A protein surface that mixes charged and nonpolar groups poses a double problem: a binder must cover the greasy patches without stranding charges or backbone groups away from water. The site examined here, on phosphoribosylglycinamide formyltransferase, was of this kind, with lysine, arginine and acidic side chains lying among hydrophobic ones on helices and neighbouring loops. The binder was a nanobody.

Target sequence: MPHPIMFSDDDPLLAKVRKVALGFPEAFEKVSHGRPAFFVSKMFVMYGGSVRPQTKGADYVQYPRSIMVKVDESDRRALEQDRRFFYPAYLGPSGWLGLDLAATKKVDWNEVTELIDASYRLVAPRKLLLRLDEA

Starting nanobody: QVQLVESGGGLVQAGGSLRLSCAASRSTSSFFTVGWYRQAPGKQRELVADIYSAGSTFYADSVKGRFTIARDNAKNTAYLQMNSLKPEDTAVYYCNALIFSGGFKNLWGQGTQVTVSS

Predicted structure:
Amino acid sequence: MPHPIMFSDDDPLLAKVRKVALGFPEAFEKVSHGRPAFFVSKMFVMYGGSVRPQTKGADYVQYPRSIMVKVDESDRRALEQDRRFFYPAYLGPSGWLGLDLAATKKVDWNEVTELIDASYRLVAPRKLLLRLDEA
Amino acid sequence: QVQLVESGGGLVQAGGSLRLSCAASRSTSSFFTVGWYRQAPGKQRELVADIYSAGSTFYADSVKGRFTIARDNAKNTAYLQMNSLKPEDTAVYYCNALIFSGGFKNLWGQGTQVTVSS
């Protein structure tokens, strides 16, 4: 079943996420499950996510202005203790975390860039990683 | 240190054209995403256009159809062709680039003035 569109192209946070994610070698965007998703062959960022409710029958908690990234196991424990991060439905078991970009008044775009880089490095072909490391 | 050097600004009559250039100071630096922001007096800096690694682009609604962004990766240079200029386009234009040079760096140029007279 197609998902409804869950984002606006007018979203200024999405514009900045695109700026970072689409800068990576061979990165491209497509809509996946109604959300902007960024791929290099496999997905490495999705804009927007949700959390499974604690109470059966309750609605999923939505984070429409967030990024979901795959995180290395060594970083995951520290990130899970940060209030801005959430354990996303569906992707959480696969090693993904969400960062709520609306949790603070000012987004740390250096931090966001490093998170996206780390996720890209977990999924991208070795050939492209060698290009990044040669810089 | 890598620096961004902008050129091509100036004074032009409404309806005219200008071409902005943005070059990295070192030939070995590669742009990830590069583009332009602009800031008019008393206003916040706004995104005008970006060009991404694979060549896709973004344009602000206010400039769509009039401005074209392009990049020459061999020269580490980006260009903004500005046609059908309006007085509302008057601003300082800033090049902005994400690069990887011993780590990620988000670089800004010093800005170039574009003034469009009525």

Every structure and outcome described here was a computational prediction, not a laboratory measurement. Numbering runs sequentially along each chain rather than by an antibody scheme. Substituted residues always belong to the binder, and the residues they contact belong to the target. Each candidate was built on, and compared with, the best design so far, called the current lead.

The first candidate had valine in place of Phe32, a CDR1 residue that rested against the target's Gly23, Phe24 and Leu132. This made predicted binding much weaker. No reliable pose emerged, perhaps because a short, branched side chain could neither reach across that patch nor offer a polar contact instead.

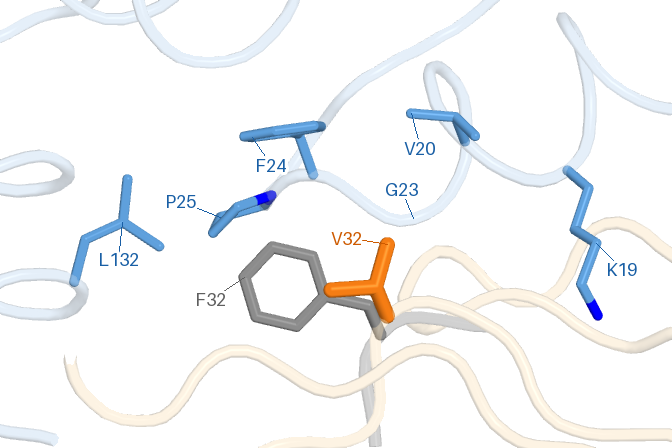
Valine in place of Phe32, overlaid on the earlier pose near target Gly23, Phe24 and Leu132, with the old side chain gray, the new one orange and target residues blue. Only one of the repeated predictions is pictured each time, with dashes for its possible hydrogen bonds; the description keeps to bonds found in a majority of the models.

The second combined isoleucine in place of Phe32, proline in place of Ser53 and tryptophan in place of Phe104. In CDR2, Ser53 had touched Gly23 and formed a backbone hydrogen bond with Leu22; in CDR3, Phe104 had lain against Phe24, Thr113 and Asp117. The binder was now expected to bind less readily. It docked differently, with Ile32 on Tyr87, Pro53 on Arg76 and Pro93, and Trp104 among Glu80, Phe86, Tyr87 and Leu97, hydrogen-bonded to the Phe85 backbone. Proline lacks an amide hydrogen and may have upset the backbone pairing, although no single substitution could be blamed.

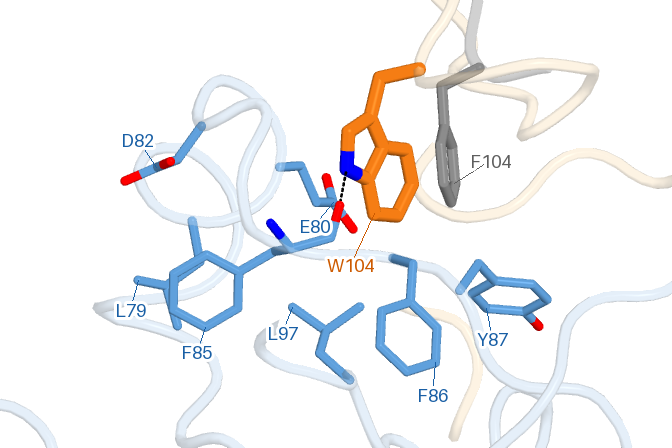
Tryptophan in place of Phe104, with the old binder overlaid on the new pose near target Glu80, Phe86, Tyr87 and Leu97.

Tyrosine in place of Phe32 added a hydroxyl to the ring that met Gly23, Phe24 and Leu132. The computed consequence for complex formation was a large loss. The binder could not be placed with confidence, possibly because the lengthened ring did not fit there.

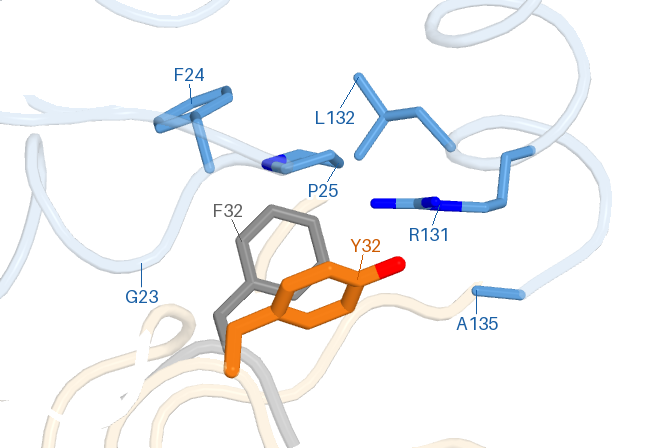
Tyrosine in place of Phe32, near target Gly23, Phe24 and Leu132.

Threonine in place of Ser53 added a methyl group beside the backbone contact with Leu22. It made modelled binding far weaker, leaving no dependable pose. So close an approach of two main chains probably allowed little room for a branch.

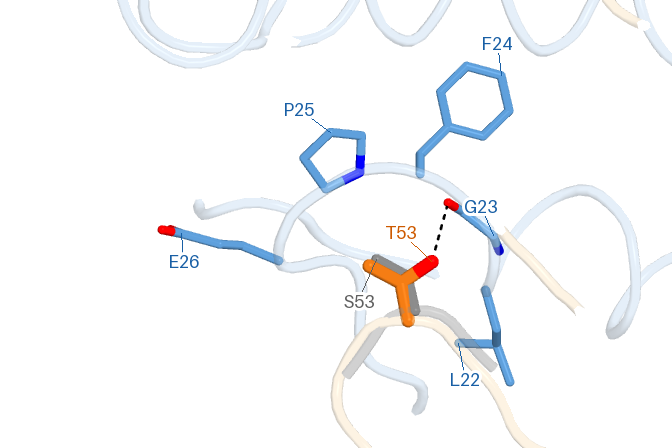
Threonine in place of Ser53, beside target Leu22, Gly23 and Phe24.

The next candidate carried tyrosine in place of Phe32, histidine in place of Thr33 and methionine in place of Ser53. Alongside the contacts of positions 32 and 53, Thr33 had leaned on Lys19 and hydrogen-bonded to the backbone of Lys19 and Gly23. The binder was predicted to engage far less readily, and its placement was uncertain. All three side chains had grown, suggesting crowding, but the tyrosine alone had already produced such a loss.

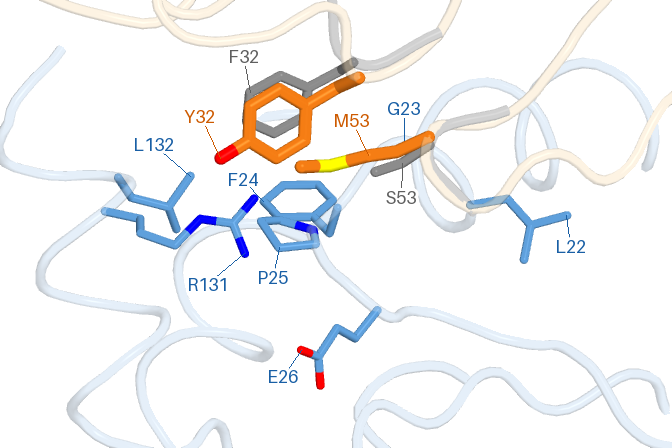
Tyrosine in place of Phe32 and methionine in place of Ser53, overlaid on the earlier pose near target Leu22, Gly23 and Phe24.

Valine in place of Gly102 altered a CDR3 position with no lasting target contact. The predicted effect on complex formation was a loss. Valine made no steady contact either, so the contacts offered no explanation, though the loop may have needed glycine's flexibility.

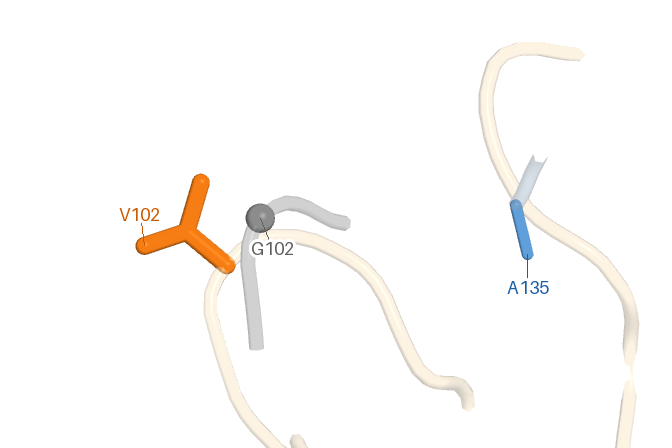
Valine in place of Gly102, shown with target Ala135.

Glutamate in place of Asn106 changed another CDR3 residue without a steady partner. This made predicted binding stronger, and the candidate became the current lead. Glu106 formed a salt bridge with Lys16, while the binder's Tyr52 gained contact with Arg18. The longer, negatively charged side chain apparently reached a positive charge that asparagine had left unused.

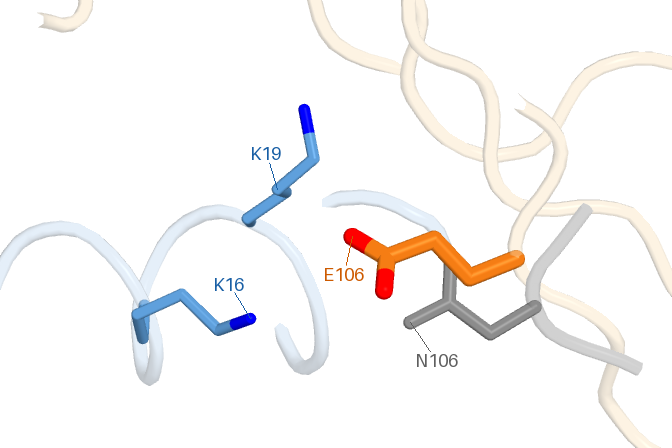
Glutamate in place of Asn106, near target Lys16 and Lys19.

Tyrosine in place of Phe104 modified the ring lying against Phe24, Thr113 and Asp117. The binder was now expected to bind more readily, and the substitution was carried forward. Tyr104 kept those contacts and added a hydrogen bond to Asp117, and the binder's Ser53 gained one to the Gly23 backbone. A hydroxyl plausibly suited a ring bordering a carboxylate.

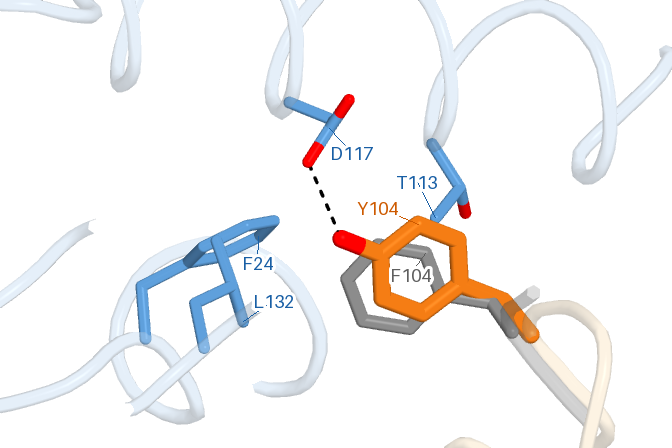
Tyrosine in place of Phe104, among target Phe24, Thr113 and Asp117.

Alanine in place of Thr33 was paired with isoleucine in place of Leu98. Thr33 had touched Lys19 and bonded to its backbone, while Leu98, in CDR3, had touched Val20. The modelled result was a gain in complex formation, and both substitutions entered the current lead. Ala33 and Ile98 kept the packing, without threonine's hydrogen bond. Elsewhere on the binder, Phe32 exchanged Leu132 for Val20, Asp50 packed against Lys19 and Ser53 added a bond to the Leu22 backbone, while Tyr52 left Arg18 and Tyr104 left Phe24. The pair may have seated the binder better on the helix, but their contributions could not be separated.

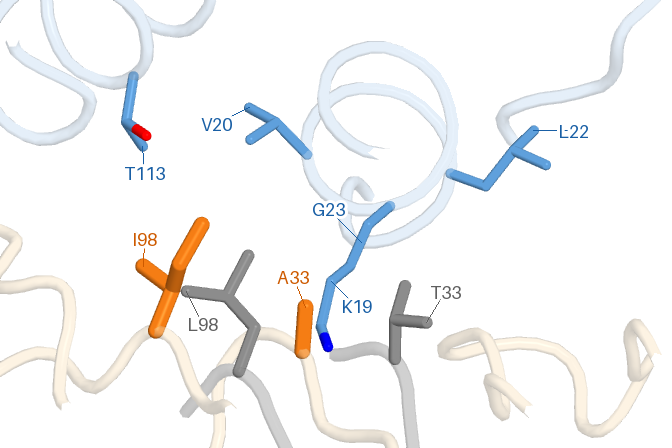
Alanine in place of Thr33 and isoleucine in place of Leu98, near target Lys19 and Val20.

Glutamate in place of Lys105 reversed a CDR3 charge that only grazed Asn110. It made computed binding weaker. Glu105 found no steady partner, and despite new contacts elsewhere, the binder's Tyr104 lost Glu114 and its Glu106 lost Trp109 and Asn110. Repulsion from the target's Glu114 and Asp117 may have displaced the loop.

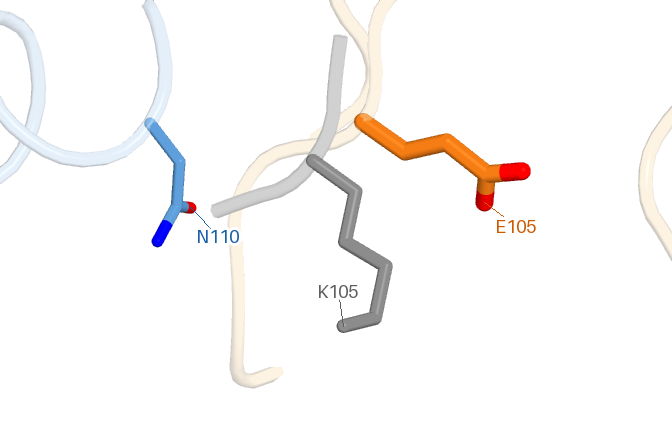
Glutamate in place of Lys105, near target Asn110.

Another candidate had valine in place of Phe32, phenylalanine in place of Tyr104 and phenylalanine in place of Glu106. Phe32 had covered Val20, Gly23 and Phe24; Tyr104 had bonded to Glu114 and Asp117; and Glu106 had paired with Lys16. The binder was predicted to bind far less readily, with no credible pose. Removing the hydroxyl and the charge probably contributed, although Val32 had been very damaging alone.

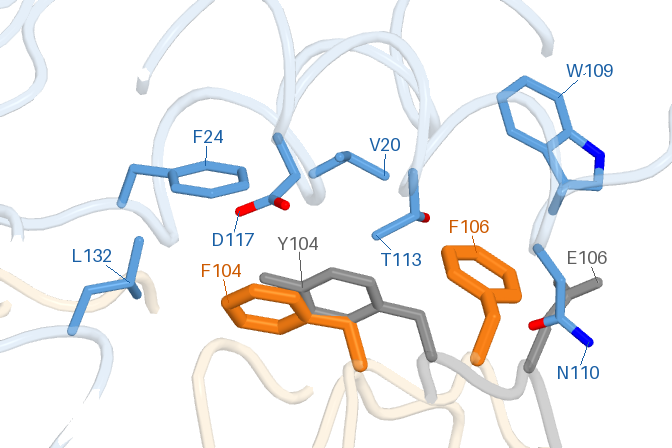
Phenylalanine in place of both Tyr104 and Glu106, near target Trp109, Asn110, Thr113 and Asp117.

Histidine in place of Tyr52 changed the CDR2 ring resting on Lys19 and Leu22. The computed consequence was a large loss of complex formation. No pose was well defined, which suggested that a smaller, more polar ring covered leucine and the lysine's hydrocarbon stem poorly.

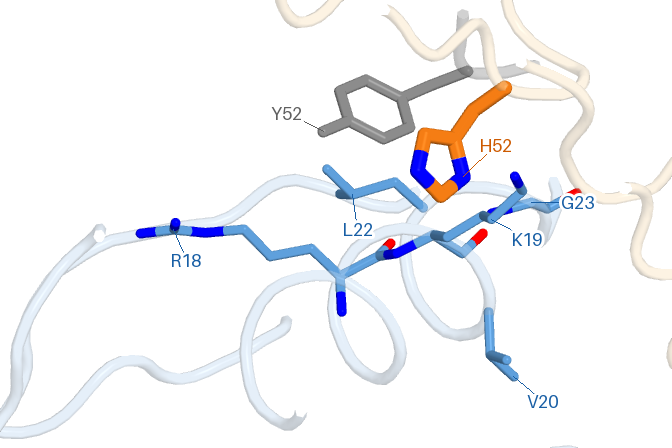
Histidine in place of Tyr52, overlaid on the earlier pose near target Arg18, Lys19 and Leu22.

Phenylalanine in place of Gly103 put a ring where CDR3 merely brushed Glu114. Predicted binding was about the same, and the current lead stood. The ring likewise only brushed Glu114, and presumably faced mostly into solvent.

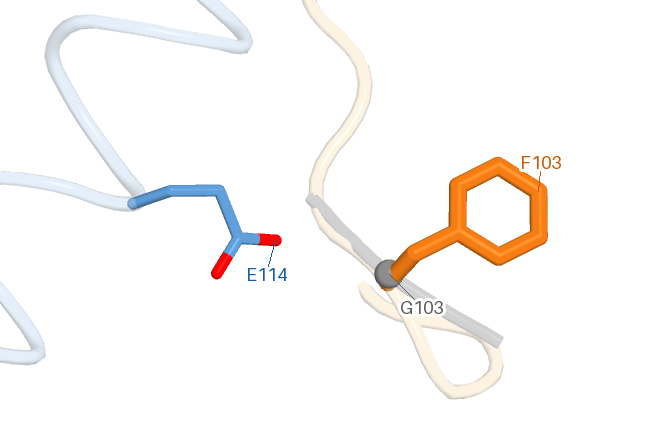
Phenylalanine in place of Gly103, near target Glu114.

Asparagine in place of Phe32, methionine in place of Val34 and glycine in place of Ser53 were then introduced together. Phe32 had covered Val20, Gly23 and Phe24, Val34 had scarcely reached Lys19, and Ser53 had bonded to the backbone from Leu22 to Phe24. The binder was expected to bind more readily, and this became the current lead. In a shifted pose, Asn32 touched Gly23 and hydrogen-bonded to the Val20 backbone, Met34 had no steady contact, and Gly53 only skimmed Leu22 and Gly23. The binder's Ala54 took over the backbone pairing with Leu22, its Tyr37 reached Lys19 and its Tyr52 regained Arg18, though Ile98 left Val20 and Tyr104 left Glu114. Smaller residues at 32 and 53 may have permitted a new fit to the target's main chain, but no substitution was isolated.

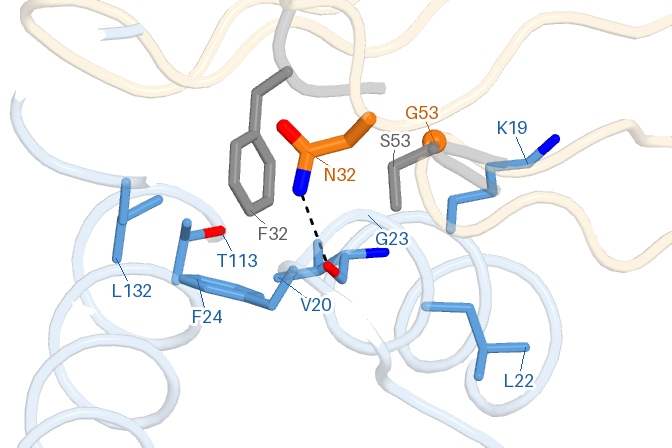
Asparagine in place of Phe32 and glycine in place of Ser53, near target Val20, Leu22 and Gly23.

Arginine in place of Tyr52 came with asparagine in place of Phe58. These CDR2 rings had lain, respectively, across Arg18, Lys19 and Leu22, and against Asp9. The pair made modelled binding much weaker, and no trustworthy pose remained. Lost aromatic packing was a likely cause, perhaps compounded by a positive charge beside Arg18 and Lys19.

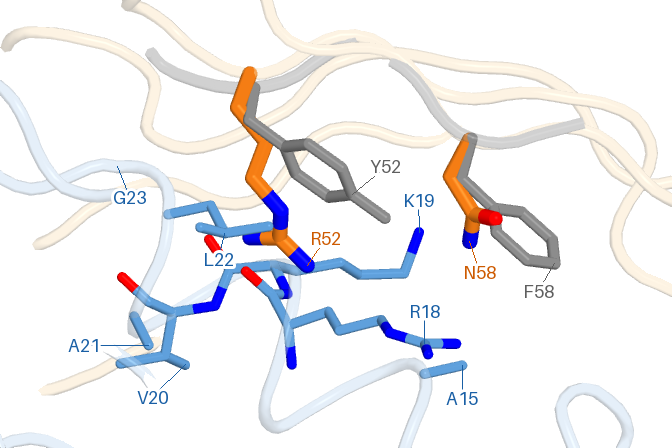
Arginine in place of Tyr52 and asparagine in place of Phe58, overlaid on the earlier pose near target Arg18, Lys19 and Leu22.

A further candidate combined arginine in place of Asp50, phenylalanine in place of Ile98 and alanine in place of Gly103. Asp50, in CDR2, had formed a salt bridge with Lys19, Ile98 had packed against the same lysine, and Gly103 had just reached Asn110. The binder was predicted to bind far less readily and found no convincing pose. Turning attraction to Lys19 into repulsion was the likeliest cause, though added bulk could have contributed.

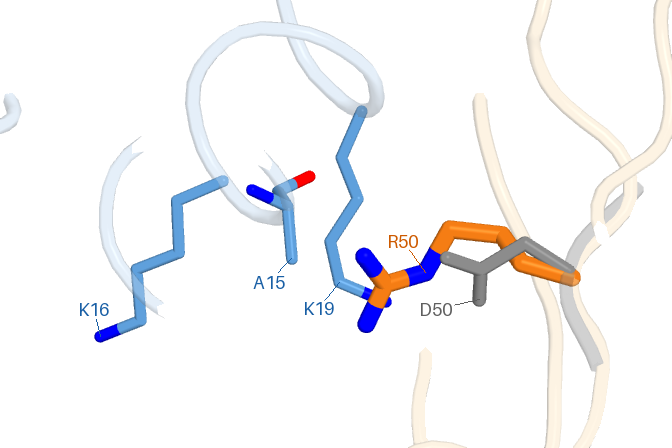
Arginine in place of Asp50, overlaid on the earlier pose near target Ala15, Lys16 and Lys19.

The best design overall therefore carried Asn32, Ala33, Met34, Gly53, Ile98, Tyr104 and Glu106. Its interface was modelled confidently, and it was predicted to bind far better than the starting nanobody.

Final nanobody: QVQLVESGGGLVQAGGSLRLSCAASRSTSSFNAMGWYRQAPGKQRELVADIYGAGSTFYADSVKGRFTIARDNAKNTAYLQMNSLKPEDTAVYYCNAIIFSGGYKELWGQGTQVTVSS

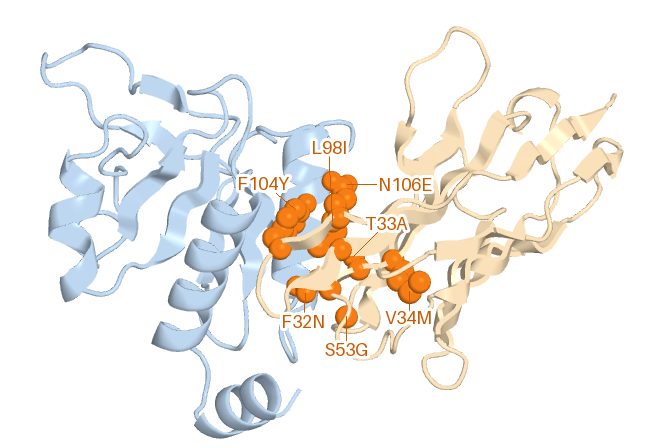
The whole final complex, with the target pale blue, the binder pale orange and side chains differing from the start as orange spheres.

The predictions favoured a binder organised around the target's Lys19, with Asp50 supplying a negative charge, Asn96 a hydrogen bond, and Ala33, Tyr37, Tyr52 and Ile98 the packing. A second acid, at binder position 106, suited the target's Lys16. Aromatic side chains covered the rest of the site: Tyr52 extended over Arg18 and Leu22, Phe58 met Asp9, and Phe100 lay on Thr113, Glu114 and Asp117. Tyrosine was preferred to phenylalanine at 104, although in the final pose it met Val20, Trp109, Asn110 and Thr113 and no longer bonded to Asp117. Along the target's main chain from Val20 to Gly23, the favoured combination was asparagine at binder position 32, glycine at 53 and a backbone bond from Ala54.

The predictions argued against valine or tyrosine at 32, anything larger than serine at 53, replacing Tyr52, valine at 102 and an acid at 105. Less certainly, since those substitutions came only in combination, they also discouraged positive charges facing the target's Arg18 and Lys19.